The starting design is a 65-residue minibinder whose two helices lie against a DUF771 domain-containing protein from Streptococcus parauberis. Nothing here is measured: every structure and outcome is a computed prediction.

Target: MEVDKIIVDIANVRIDLPETKVLIDKTELESLRKNSNLGNYLSMSDILQMLSVSRPWLLENVLLNQKWRNIIDISRNNNGFVKYPKNQGGRYLFLATKSRKFFEENFSEILKET

Starting binder: SRERIKELIRQGIDGLAEAAGTLDAVVEEQEASPENYEDVVKIVNTAIQNAEAAIVDLLEVLKQL

Predicted structure:
């Protein structure tokens, strides 16, 4: 089945799929997906589901809270475990084991600060 | 009224969060496909980033009301 368009109505955003596929090395893409599928990484939606919190809550109280960001952002702390999107079109990636441990250990303190 | 303005802002935040969640599902389905379209994923992730930025701005407005 050929898919010409995906239309998502958020702030009048319209997304057209190109008829010609984007030239991407499929071997490289499969390698990246394999690393993700080993359970090493969690997505934003995975974290939201795991914690049963809303996206606005997580952004405000954790991801963009400067105290917590300085601890968890891999670009700010060698012991960090969250990759923040650096470029337009990037996304959050969370190391699975460290993320679970961090939230188990710190969720009470995060809640107190909200 | 002030409380009605706050309620409209909260409804906007909720709508943006819901839309971002729907776009997450689109990205995840696209990445699971054997025909992964990286440019499409980047475009959708950009929309998610814009929604998240708007959420943050609206949360700040709520704090000041």
């Amino acid at each position: 089945m050929e898919v010409d368009k995906i239309i998502v109505d958020i702030a009048n955003v319209r997304i057209d799929l190109p008829e010609t596929k984007v030239l991407i090395d499929k071997t490289e893409l499969e390698s990246l997906r394999k690393n993700s599928n080993l359970g090493n990484y969690l997505s934003m939606s995975d974290i939201l589901q795991m914690l049963s919190v809303s996206r606005p809550w997580l952004l405000e109280n954790v991801l963009l809270n400067q105290k917590w960001r300085n601890i968890i952002d891999i670009s700010r702390n060698n012991n960090g475990f969250v990759k923040y999107p650096k470029n337009q079109g990037g996304r959050y990636l969370f190391l699975a084991t460290k993320s679970r441990k961090f939230f188990e250990e710190n969720f009470s303190e995060i809640l107190k600060e909200t | 009224s002030r409380e009605r303005i706050k309620e409209l802002i909260r409804q906007g935040i909720d709508g943006l969060a819901e839309a971002a969640g729907t776009l997450d599902a689109v990205v995840e389905e696209q990445e699971a496909s054997p025909e992964n379209y990286e440019d499409v994923v980047k475009i959708v992730n950009t929309a998610i980033q814009n929604a998240e930025a708007a959420i943050v701005d609206l949360l700040e407005v709520l704090k000041q009301l």

On binder helix 1, I13 and A17 rest against target P56, D24 pairs with target R55, and E31 forms salt bridges with target R33 and R91. On helix 2, N45, T46 and Q49 hydrogen-bond to the backbone of the target's N87–G90 loop. Further along, E52 also pairs with target R55, while I55, V56 and L59 meet target P56, L64 and E60, respectively.

Below, "the parent sequence" means the best design so far, and residues belong to the binder unless marked as the target's.

## Variant 1: R10→K + K42→Y

Relative to the starting design, R10→K + K42→Y is predicted to bind far better. On helix 2, K42 only grazes target G89, whereas Y42 lies against target Q88 and G89, and the binder shifts. Position 10 makes no stable contact either way. A flat ring covering exposed loop backbone is a plausible explanation, though neither substitution is tested alone. Both carry forward.

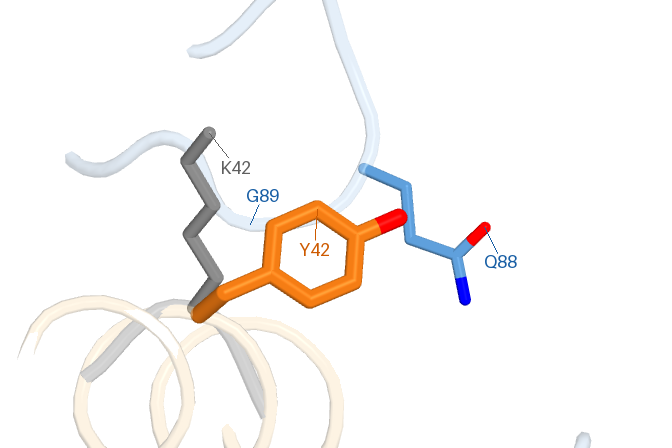
K42→Y beside target Q88 and G89, with the old binder laid onto the new pose (old side chain gray, new one orange, target residues blue). Each close-up shows one of several predicted models, with close polar atoms joined by dashes; the text counts only contacts that most of the models share.

## Variant 2: I13→A + E52→F + I55→M

Consider I13→A + E52→F + I55→M, which sharply worsens predicted binding. In the parent sequence, I13 and I55 touch target P56, and E52 pairs with target R55. The variant cannot be placed reliably, so lost charge pairing and disturbed hydrophobic packing are only suspects. None is kept.

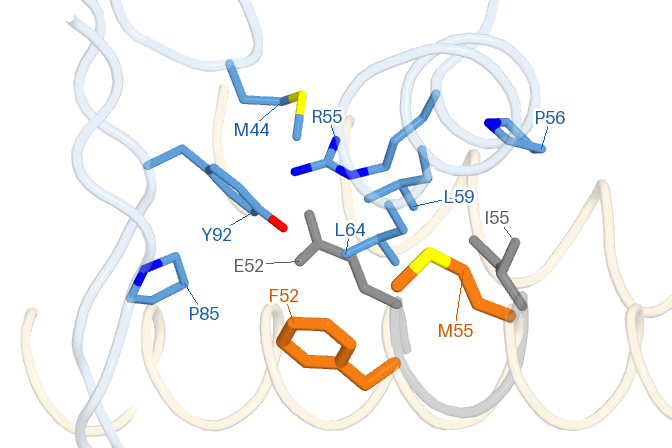
E52→F and I55→M laid onto the earlier pose, near target R55, P56, L59 and L64.

## Variant 3: L16→N + E31→A + Y42→R

In the L16→N + E31→A + Y42→R variant, modelled recognition of the target is far poorer than in the parent sequence. No dependable pose emerges. The substitutions remove the acid that pairs with target R91 and the ring covering target Q88 and G89. L16 has no steady contact by now, but asparagine could weaken helix 1. The set is dropped.

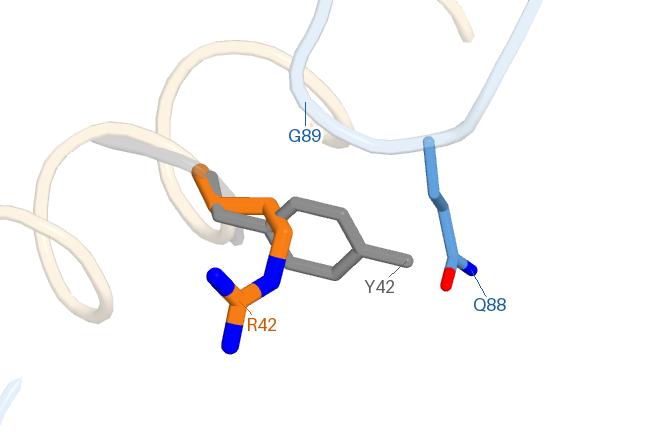
Y42→R with target Q88 and G89.

## Variant 4: Q30→E + V40→P + L59→Q

What Q30→E + V40→P + L59→Q does, basically, is greatly reduce predicted binding. Of the original residues, only L59 consistently touches the target, at E60, and the variant's placement is uncertain. Proline may disrupt helix 2, since it lacks a backbone NH, but its effect cannot be separated from the others. The parent sequence stays.

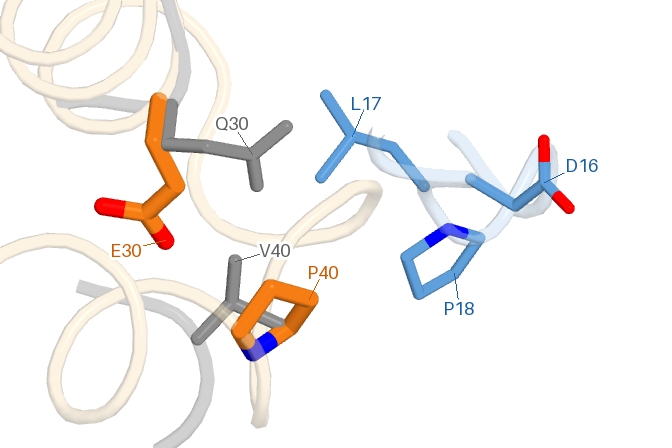
V40→P and Q30→E laid onto the earlier pose, with target D16, L17 and P18.

## Variant 5: G15→S

Compared with the parent sequence, G15→S is expected to bind better, and it is kept. The pose shifts, yet neither residue holds a target contact, so there is no direct contact to credit. Replacing a flexible glycine may steady helix 1.

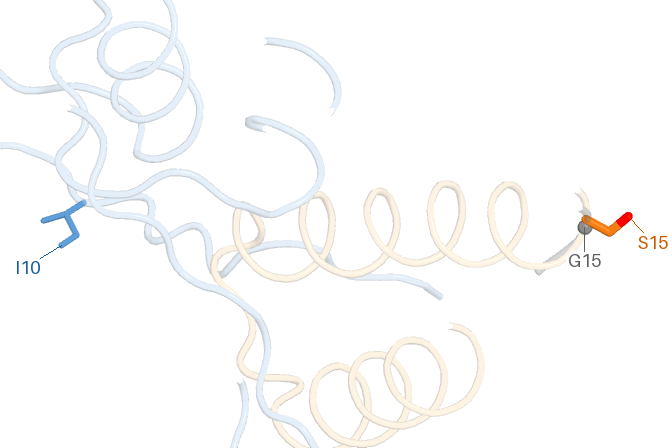
G15→S with target I10.

## Variant 6: I9→V

Take I9→V, which leaves computed binding about where it was and is not adopted. This trims one carbon from a helix 1 side chain with no regular target partner. Elsewhere, Q49 loses its hydrogen bond to target G89, apparently at little cost.

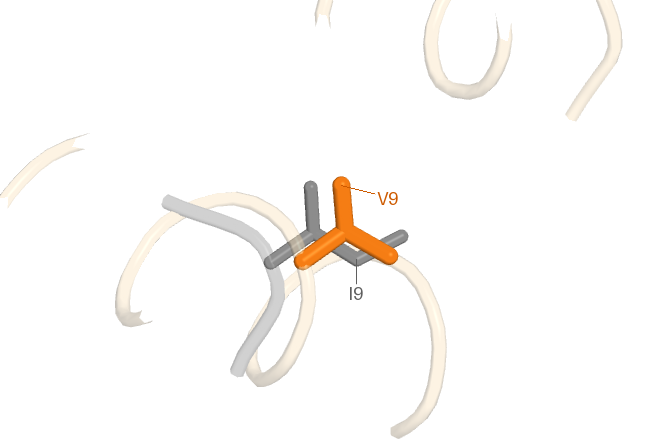
I9→V, with no target residue close enough to draw.

## Variant 7: G21→Q

In the G21→Q variant, predicted recognition roughly equals that of the parent sequence. Both residues merely brush target R55, so the longer side chain adds little. Removing a glycine from helix 1 evidently does not always help, and G21 stays.

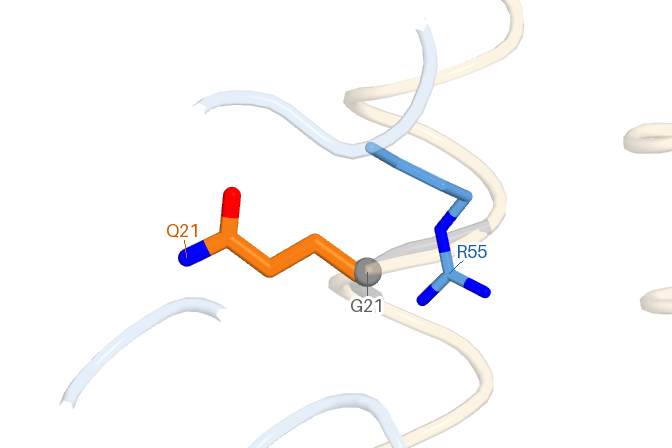
G21→Q beside target R55.

## Variant 8: I48→Y

What I48→Y does is cut predicted binding severely. On helix 2, I48 hardly reaches target R55, while tyrosine hydrogen-bonds to it and leans on target R91. The binder shifts, and that R91 trades E31 for D24 and N45. Packing is also lost between D24 and target S45, and between Y42 and target Q88. The bulky ring seems to disturb more than its new contacts repay, and it is dropped.

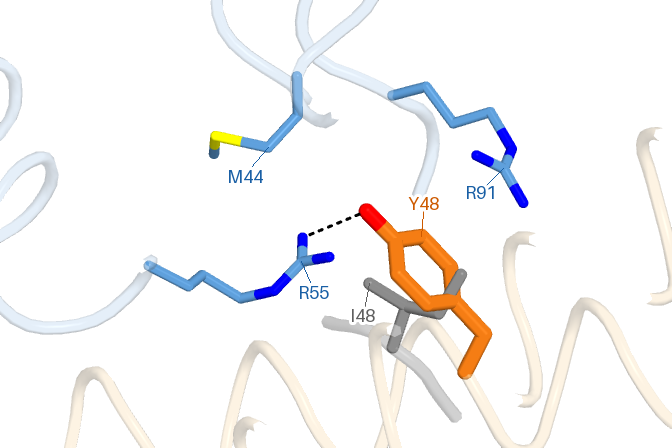
I48→Y among target M44, R55 and R91.

## Variant 9: P34→S

Relative to the parent sequence, P34→S is predicted to bind about the same. Neither residue engages the target from the loop between the helices, although L59 loses its contact with target P56. Proline's rigidity looks dispensable here, but serine is not carried forward.

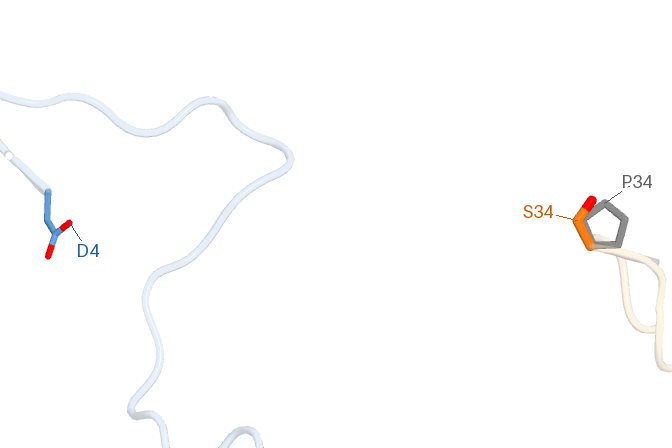
P34→S with target D4.

## Variant 10: A32→S + T46→I + L59→V

Consider A32→S + T46→I + L59→V, which worsens modelled binding. I46 still touches target Q88 but lacks threonine's hydroxyl, and the hydrogen bond to target G89 disappears. The shorter V59 reaches target E60 but no longer target P56. Position 32 has no steady contact. Either loss could matter, and the set is discarded.

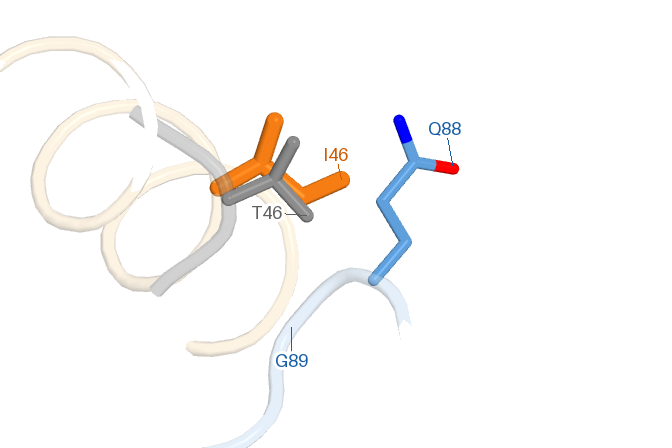
T46→I beside target Q88 and G89.

## Variant 11: N36→D + D39→E + A51→L

In the N36→D + D39→E + A51→L variant, predicted recognition improves over the parent sequence, and all three are kept. None of these positions has a stable target contact before or after. Position 36 is in the loop and the others are in helix 2, so an effect on the binder's own fold is possible.

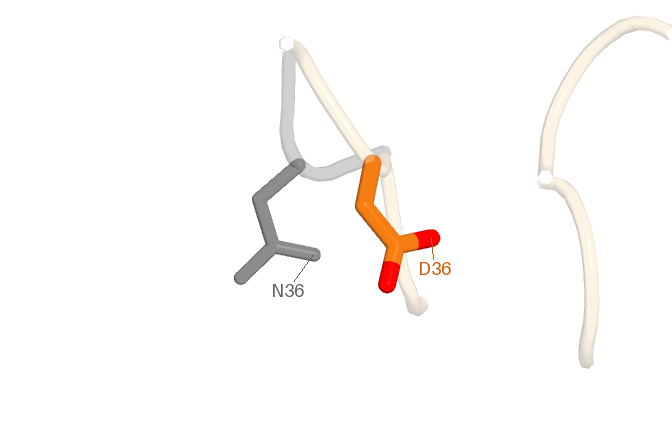
N36→D, with no target residue near enough to show.

## Variant 12: A47→V

Basically, A47→V leaves predicted binding much as it was. Neither side chain engages the target from this helix 2 position. Q49 gives up contacts with target Q88 and G89 but retains its bonds to target N87 and G90, which may suffice. A47 stays.

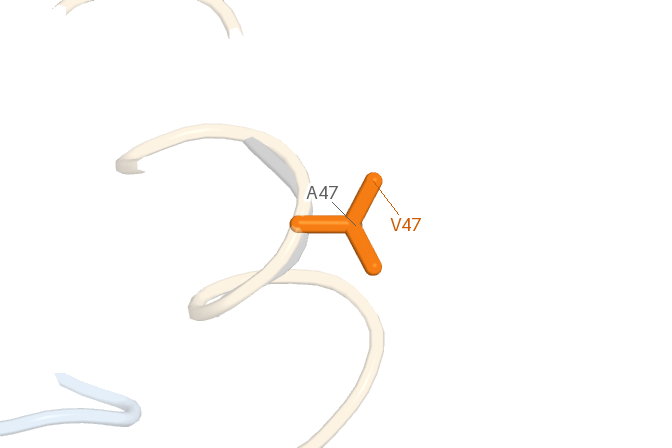
A47→V, with no target residue within drawing range.

## Variant 13: D36→N + I43→E

Against the parent sequence, D36→N + I43→E is expected to bind about equally well and is not adopted. Neither position contacts the target steadily, though hydrogen bonds from E28, Y42 and Q49 to target S45, Q88 and G89, respectively, drop out. The reversion hints that D36 is not essential, unless I43→E masks its loss.

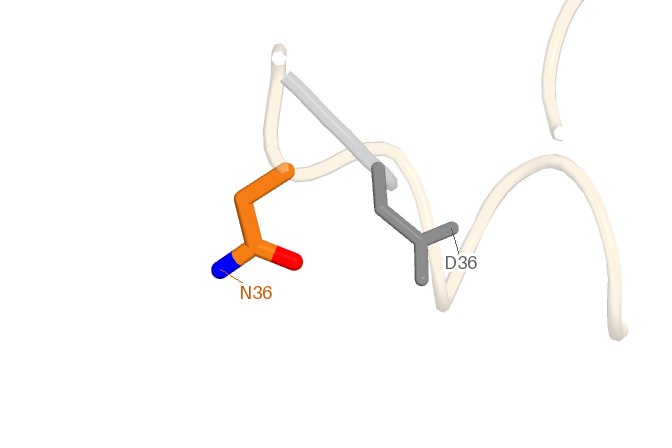
D36→N, with no target residue close enough to appear.

## Variant 14: I13→M + Q49→L

Take I13→M + Q49→L, which makes computed binding far worse. Leucine cannot reproduce Q49's hydrogen bonds to the target loop and settles against target P85, while M13 loses target P56. The binder shifts, gaining contacts with target V3, I6 and I15 but losing E31's salt bridge to target R91 and V56's contact with target L64. Either substitution could be responsible, and neither is kept.

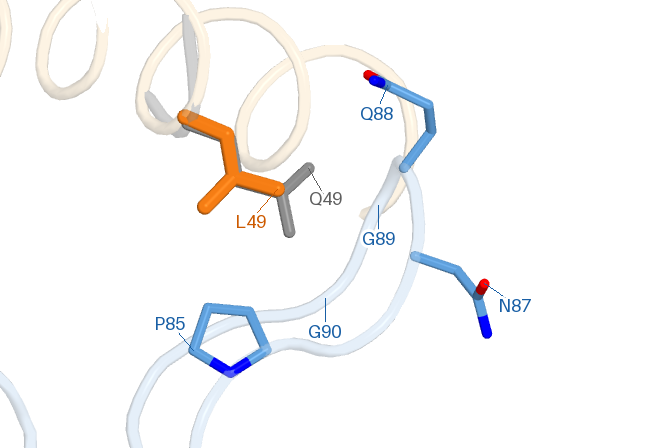
Q49→L with target P85 and N87–G90, the old binder laid onto the new pose.

## Variant 15: I48→Q

In the I48→Q variant, modelled recognition is poorer than in the parent sequence. Glutamine only skims target R55 and R91, and Q49 loses part of its hold on the target loop. As with tyrosine, target R91 swaps E31 for D24 and N45, suggesting that longer, polar side chains here upset its pairing. I48 stays.

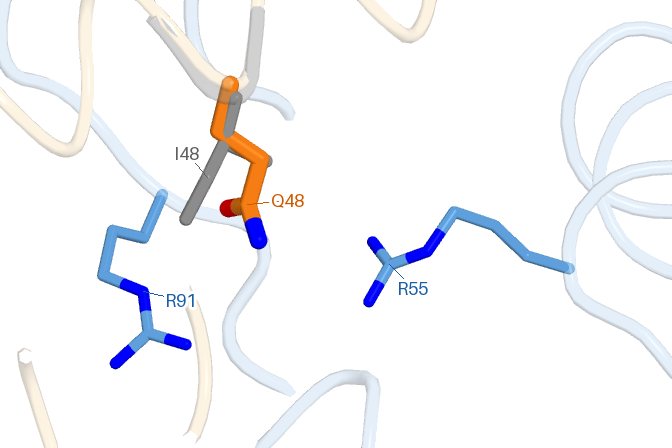
I48→Q near target R55 and R91.

## Variant 16: P34→I

What P34→I does is reduce expected binding greatly. Unlike proline, isoleucine contacts target E28, and the binder moves against target I6, V13 and I15. E31, V56 and L59 lose target R91, L64 and P56, respectively. Since serine is tolerated, the likelier problem is a hydrophobic side chain encouraging another pose. P34 remains.

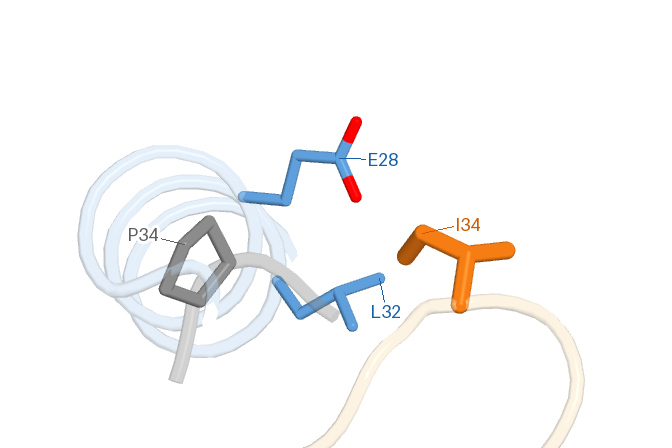
P34→I with target E28 and L32, the old binder laid onto the new pose.

## Variant 17: N45→E + T46→Q

Relative to the parent sequence, N45→E + T46→Q is predicted to bind far worse and is dropped. Both original residues hydrogen-bond to the backbone of target G89. In the shifted pose, E45 instead bonds to target G90 and pairs with target R91, Q46 has no steady partner, and Y42 loses part of its grip. The new salt bridge apparently cannot make up for the disturbed loop fit.

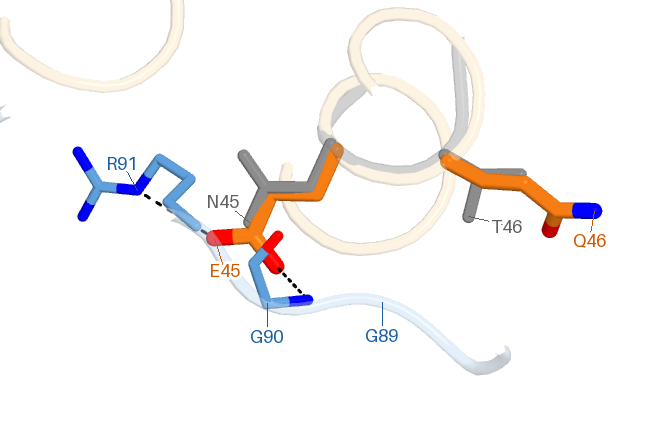
N45→E + T46→Q with target G89, G90 and R91, the old binder laid onto the new pose.

## The best design and what the target wants

The best design overall is variant 11: SRERIKELIKQGIDSLAEAAGTLDAVVEEQEASPEDYEEVVYIVNTAIQNLEAAIVDLLEVLKQL

It carries R10→K + G15→S + N36→D + D39→E + K42→Y + A51→L and is predicted to bind far better than the start, with a confidently modelled interface.

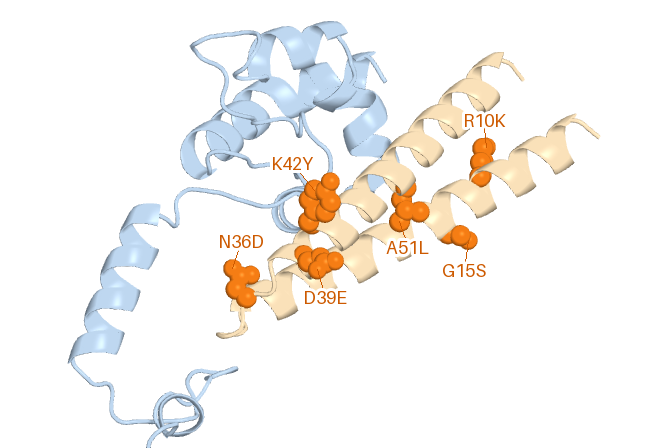
The final complex, with the target pale blue, the binder pale orange and side chains that differ from the start as orange spheres.

At the target's N87–G90 loop, the predictions favor neutral hydrogen-bonding side chains at N45, T46 and Q49, with aromatic Y42 alongside. They favor acids facing the arginines: D24 and E52 for target R55, and E31 for target R91. Around target P56 and L64, they favor nonpolar I13, A17, I55, V56 and L59. These preferences rest mostly on modelled contacts and grouped substitutions, whereas serine over glycine at position 15 is supported on its own.

The predictions argue against tyrosine or glutamine at 48, isoleucine at 34 and, less directly, proline in helix 2. Be wary, too, of new contacts that come at the cost of the existing fit to the target's loop, arginines and hydrophobic patch.